Mutating a minibinder against a Parcubacteria dipeptidase

The target is a dipeptidase from the unclassified Parcubacteria group.

Target sequence: MSSEILVKDYGERLVDVEAYCPLVWVKNPPQYLREGVAERLKVATENLIKERPDLTFCLNSGWRSAAKQEALFWEQFYLLERRNSAWVAERVMKEANKYVAPSSGLDVSGHLTGGALDLILAFVKTGRKVPMVSSSLTFQENAKTFQSKLSRHIREKRWLMFCVLAKVGFVNVEHEFWHWSFGDRVWAEKTGQSAIYGIIESLY

Starting minibinder: MSEEEREKLREEAKDLIERDQAAEEADDEAAMEKIEKKEEDVLKRFMGEDFKDEVDRVADARGVDSEVLGASFIFNLAAED

The two are predicted to dock like this:
Amino acid sequence: MSSEILVKDYGERLVDVEAYCPLVWVKNPPQYLREGVAERLKVATENLIKERPDLTFCLNSGWRSAAKQEALFWEQFYLLERRNSAWVAERVMKEANKYVAPSSGLDVSGHLTGGALDLILAFVKTGRKVPMVSSSLTFQENAKTFQSKLSRHIREKRWLMFCVLAKVGFVNVEHEFWHWSFGDRVWAEKTGQSAIYGIIESLY
Amino acid sequence: MSEEEREKLREEAKDLIERDQAAEEADDEAAMEKIEKKEEDVLKRFMGEDFKDEVDRVADARGVDSEVLGASFIFNLAAED
Repeated sequence: MSSEILVKDYGERLVDVEAYCPLVWVKNPPQYLREGVAERLKVATENLIKERPDLTFCLNSGWRSAAKQEALFWEQFYLLERRNSAWVAERVMKEANKYVAPSSGLDVSGHLTGGALDLILAFVKTGRKVPMVSSSLTFQENAKTFQSKLSRHIREKRWLMFCVLAKVGFVNVEHEFWHWSFGDRVWAEKTGQSAIYGIIESLY
Repeated sequence: MSEEEREKLREEAKDLIERDQAAEEADDEAAMEKIEKKEEDVLKRFMGEDFKDEVDRVADARGVDSEVLGASFIFNLAAED
């Protein structure tokens, strides 16, 4: 049984990121974050633009409802089952859990709290994604935040993003360069603090 | 698709990976963009006309953008069938 992290959630609201952070590109709007998380992202974006006026972030995923998280899990389950017809359901389940956290329990995704965000660098003017990966590497190699096999220019982009986000208090998941947290369980574990964001079941 | 068509696509993917590595080392963003478009064409021919929908579904499930997954699909095609 995993250790319990105390959650002291004072009810900070979710905000529409496209409205709150007008310089951030948002995939599949609307997307939502806890207000304090959106404010940190806004500050990080302002700092990024001061250093690189041509760059911003694209938010690929913020808050997810339990229903959305469940749908993501079963989508991955069925993709794996279809491609691995010899696997029994238990094995498909274990493999799906490697990609998508369950919608409930102690290992629930921080995206349900509004404290987790998936980010990549994008060009301010167009929203095109900055090249941050290489087709010469596996998924796991590309996912690792500090992958030495990447070209110098890609590593510099990874480092730029890391520094800008860490400076405003976000913590990174080292095996997923795009995944950042504040106030959720991941953040609490890495900082030794109590979590400040619990699960939000729905917008209303 | 035939084995001959798959082998042709694998060889195209290997060539694109090599050219992309050279473009990355040279910091040639225009070349990288052209290579990315050709990689999309390879994926369309390999996965079919709905490849973008499939890549997007997997990307949403994993919380990554489609370019990260597109790169891994090219890698897997070049490395094995």

All structures and changes in binding described here are computed predictions, unconfirmed by measurement.

The starting design is the first reference, and the first candidate mutates it with D27→E, E39→K and R62→M. The binder's loop residue D27 rests against target H153, E39 in helix 2 hydrogen-bonds to target S135, and R62 in helix 3 lies against target Y99. The candidate underperforms badly in silico. Its placement on the target is too uncertain for contacts to explain the loss.

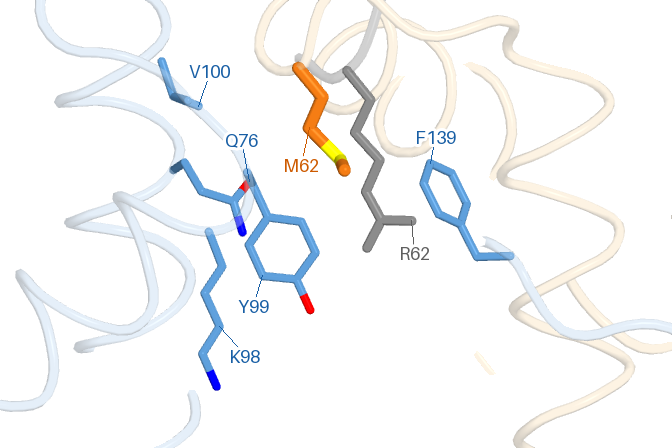
R62→M near target Y99, V100 and F139, with the old side chain gray, the new one orange and target residues blue. These views use one predicted model apiece and draw its polar contacts as dashes; some don't hold up in repeat predictions, and the text doesn't count them.

The next candidate combines D27→G, E29→D and F75→H. D27 meets target H153, E29 in helix 2 only grazes target F123 and K157, and F75 in helix 4 covers the target's S135 to T138 loop. The result is a large predicted gain, and this becomes the reference. D29 hydrogen-bonds to H153 and forms a salt bridge with K157, H75 keeps most of the loop contact, and G27 nearly leaves H153. The shorter acid may place its charge better, though no mutation can be credited alone.

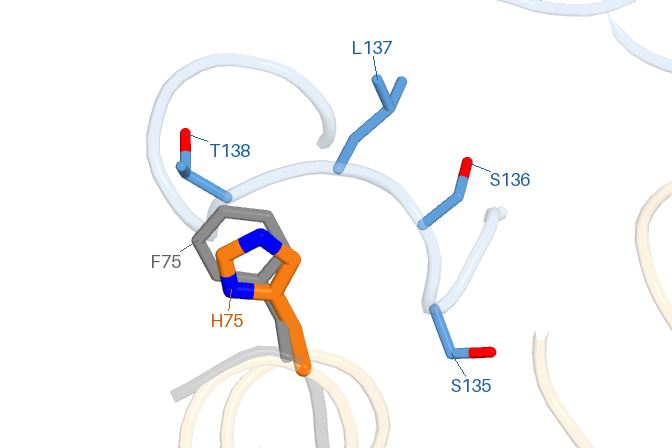
F75→H beside target S135, S136, L137 and T138.

G27→Q puts a side chain on the loop glycine that skims target H153. This candidate is predicted to bind more weakly. Glutamine does settle against H153, so the loop may value glycine's backbone freedom more than the added contact.

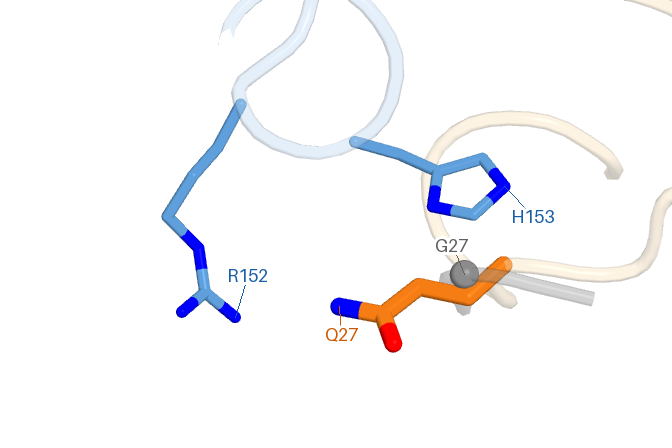
G27→Q beside target R152 and H153.

E33→M replaces a helix 2 glutamate lying against target P131. It outperforms the reference in silico and is carried forward. Methionine reaches target F123 and R128 as well as P131, suggesting that a flexible nonpolar chain suits this patch of rings and arginine stem.

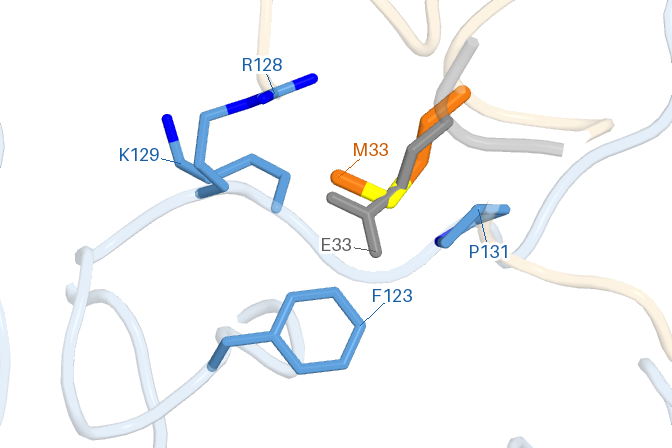
E33→M among target F123, R128 and P131.

Also in helix 2, E36→L and E39→L replace one acid that brushes target P131 and another that hydrogen-bonds to target S135. The pair is predicted to impair binding. L36 finds no lasting partner, L39 hardly reaches S135, and binder K37 sits near the similarly charged target R128. Losing the serine hydrogen bond is a plausible cost.

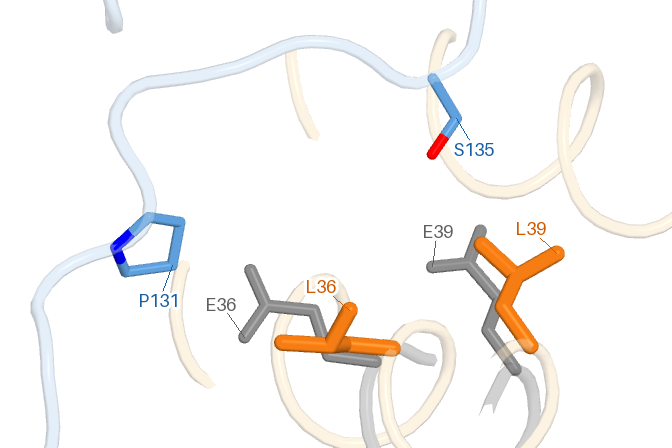
E36→L and E39→L with target P131 and S135.

G63→N and D65→K alter the loop between helices 3 and 4. G63 lightly touches several target residues, including R64 and W178, while D65 forms a salt bridge with target K129. A predicted loss follows. N63 hydrogen-bonds to target R64, H111 and D118, but K65 trades the salt bridge for contact with target N60 and I120. The charge reversal, or the cost of burying polar groups, may outweigh the new bonds.

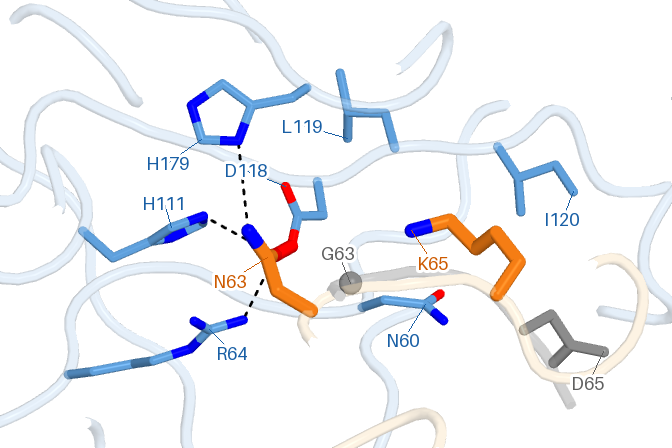
G63→N and D65→K among target N60, R64, H111, D118 and I120.

H75→E changes the helix 4 histidine that lies along target S136 to T138 and hydrogen-bonds to the S136 backbone. The candidate underperforms in silico. Glutamate still touches L137 and T138 but loses that bond, probably because a carboxylate has no hydrogen to donate.

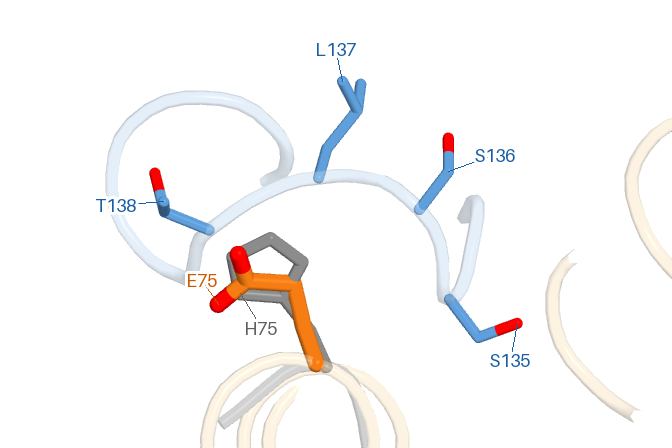
H75→E along target S135 to T138.

Another candidate spans three helices with D29→L, A61→V and A71→N. D29 engages target P131, H153 and K157. A61 touches target L72 and makes a backbone hydrogen bond to target R64, and A71 meets target S135. Binding is predicted to be much weaker. V61 spreads onto target Q76, Y99 and V100, and N71 bonds to the target backbone at S134 and S135, yet L29 keeps only P131. The loss of D29's polar contacts is a likely contributor.

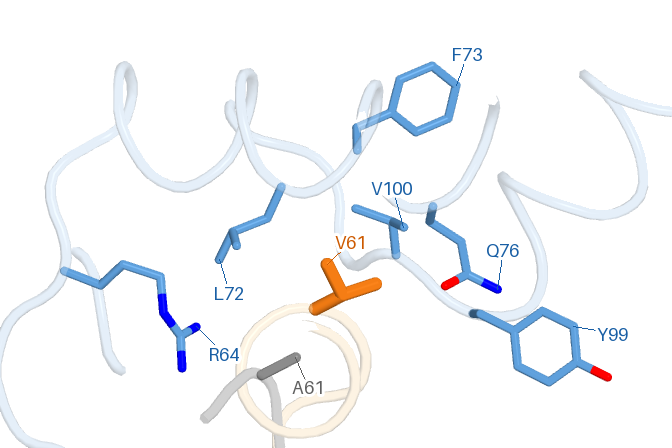
A61→V among target R64, L72, Q76, Y99 and V100.

S66→Y and V68→W bring aromatic rings to helix 4, where S66 grazes target K27 and V68 touches target V133. Predicted binding is about unchanged, and the reference stays. Y66 remains peripheral, while W68 adds contacts that include target F139, F177 and W178. Binder I74 loses target S135, but the contacts do not clearly explain why so much new packing brings no benefit.

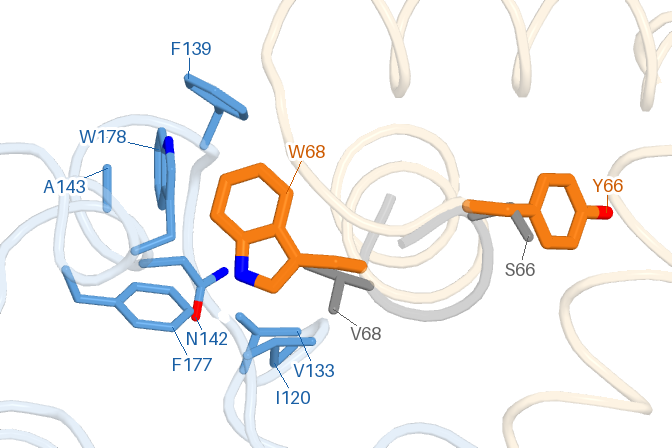
V68→W and S66→Y with target V133, F139, F177 and W178.

D65→N removes the charge from the loop aspartate paired with target K129. The candidate performs about like the reference in silico and is not kept. N65 lies against target W178 while binder E67 takes over the salt bridge, which may compensate.

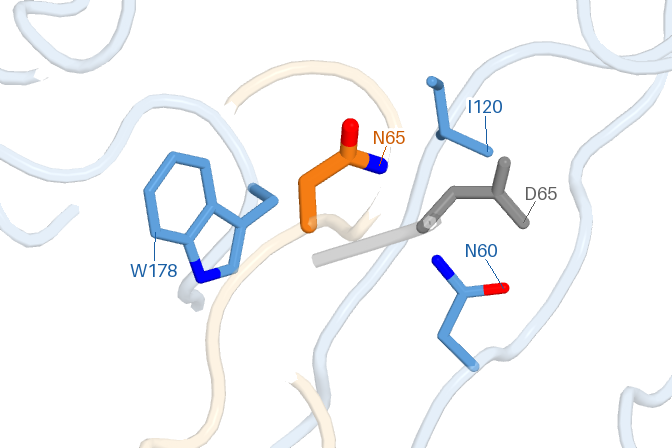
D65→N near target N60, I120 and W178, with the old binder laid onto the new pose.

R62→P replaces the helix 3 arginine, which touches target Y99 and F139, pairs with target E176 and makes a backbone hydrogen bond to target W178. The mutation is predicted to impair binding. Proline retains only Y99, and its ring may also strain the helix.

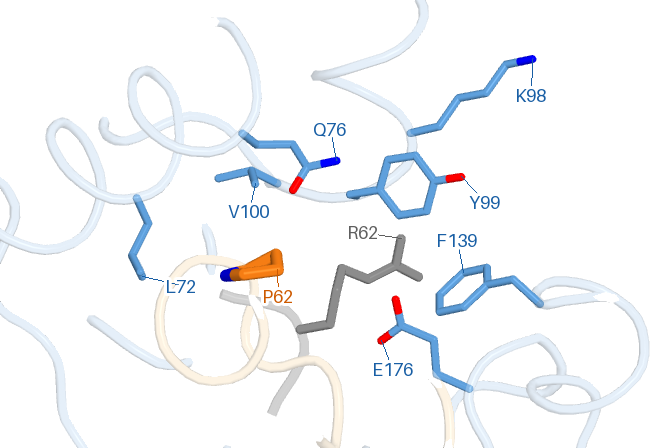
R62→P near target Y99, F139 and E176.

R62→L with E67→D changes that same arginine, along with a helix 4 glutamate that scarcely reaches target K129. This candidate is predicted to bind more tightly and becomes the reference. L62 rests on target V100, and D67 forms a salt bridge with K129 and touches target V133. The whole binder shifts, bringing its M47, D50 and F51 against target R91, S85 and V92, respectively. The arginine's salt bridge thus appears dispensable here, and the gain could come from either mutation or from the new seating.

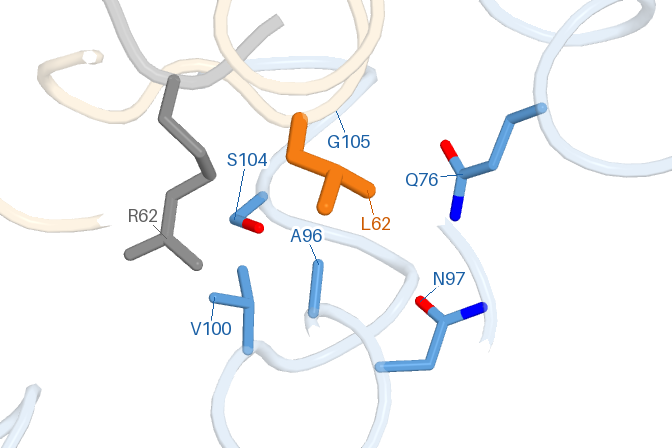
R62→L near target A96, N97 and V100, with the old binder laid onto the new pose.

D65→L and H75→V make two polar positions nonpolar. In the shifted reference, loop residue D65 touches target W178, and H75 in helix 4 touches target L137 and T138. The predicted loss is large. No reliable bound arrangement emerges, so the cause cannot be traced to either site.

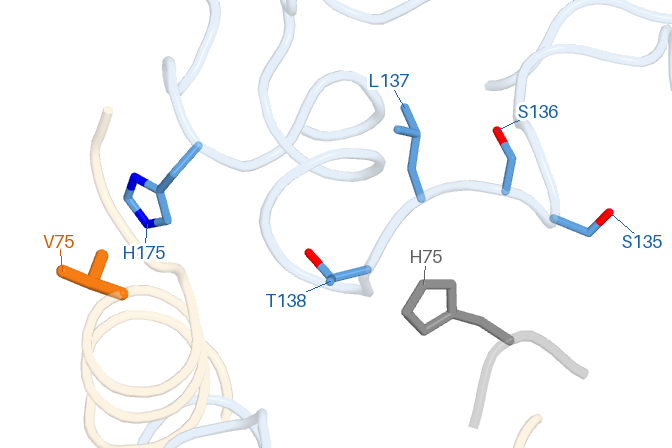
H75→V near target S135 to T138, with the candidate laid onto the earlier design's pose.

F73→V and H75→R both fall in helix 4, where F73 lies on target V92 and E95, and H75 on target L137 and T138. The candidate underperforms in silico. R75 keeps those contacts and bonds to the target's S136 backbone, while V73 touches target V88 and V92. Binder M47 and D50 lose target R91 and S85, so removing the phenyl ring or adding the long arginine may disturb the seating.

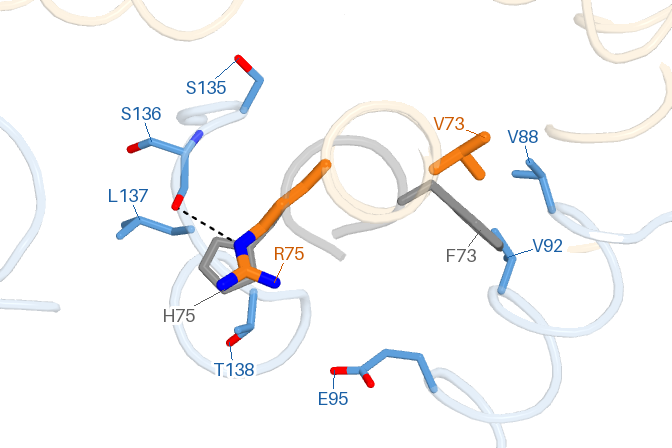
F73→V and H75→R with target V88, V92, E95 and S135 to T138.

D29→Y replaces the helix 2 aspartate that touches target P131, hydrogen-bonds to target H153 and pairs with target K157. This candidate is predicted to bind far more weakly. Tyrosine keeps P131 and hydrogen-bonds to K157 and the H153 backbone, but cannot form the salt bridge. Because this mutation comes alone, it suggests that neutral hydrogen bonds from a bulky ring cannot substitute for a compact negative charge here.

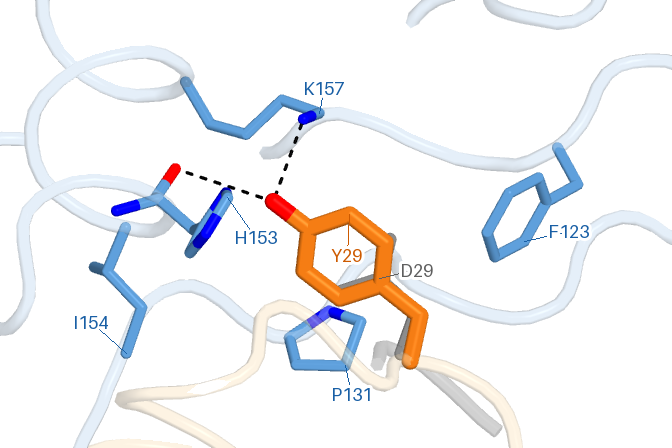
D29→Y among target P131, H153 and K157.

The best design carries D27→G, E29→D, E33→M, R62→L, E67→D and F75→H. It is predicted to bind far more tightly than the start, with a confidently modelled interface.

Final sequence: MSEEEREKLREEAKDLIERDQAAEEAGDDAAMMKIEKKEEDVLKRFMGEDFKDEVDRVADALGVDSDVLGASFIHNLAAED

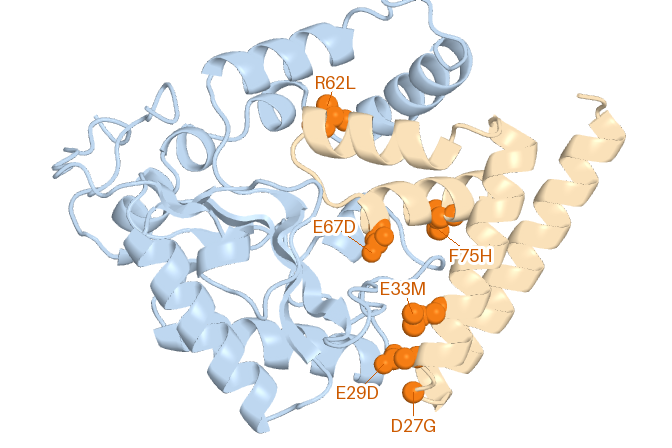
The whole final complex, with the target pale blue, the binder pale orange and side chains that differ from the start as orange spheres.

The predictions favor a short acid at binder position 29, facing target H153 and K157, with a flexible glycine at 27 and methionine at 33 against target F123, R128 and P131. Histidine is the preferred residue tried at 75, beside target L137 and T138. Single mutations support each of these choices. Leucine at 62 by target V100 and aspartate at 67 by target K129 are favored as a pair. Combined mutations give weaker support for keeping binder E39 bonded to target S135 and binder F73 on target V92. Binder V64 and V68 cover the target's aromatic patch around F139 and W178, where valine at 68 appears sufficient.

The predictions argue against tyrosine at 29, glutamine at 27, proline at 62 and glutamate at 75. Less certainly, they disfavor leucine in place of the acids at 29, 39 and 65, and lysine at 39 or 65. On this target, extra contacts alone often bring no predicted gain, especially when they come at the cost of a well-placed charge.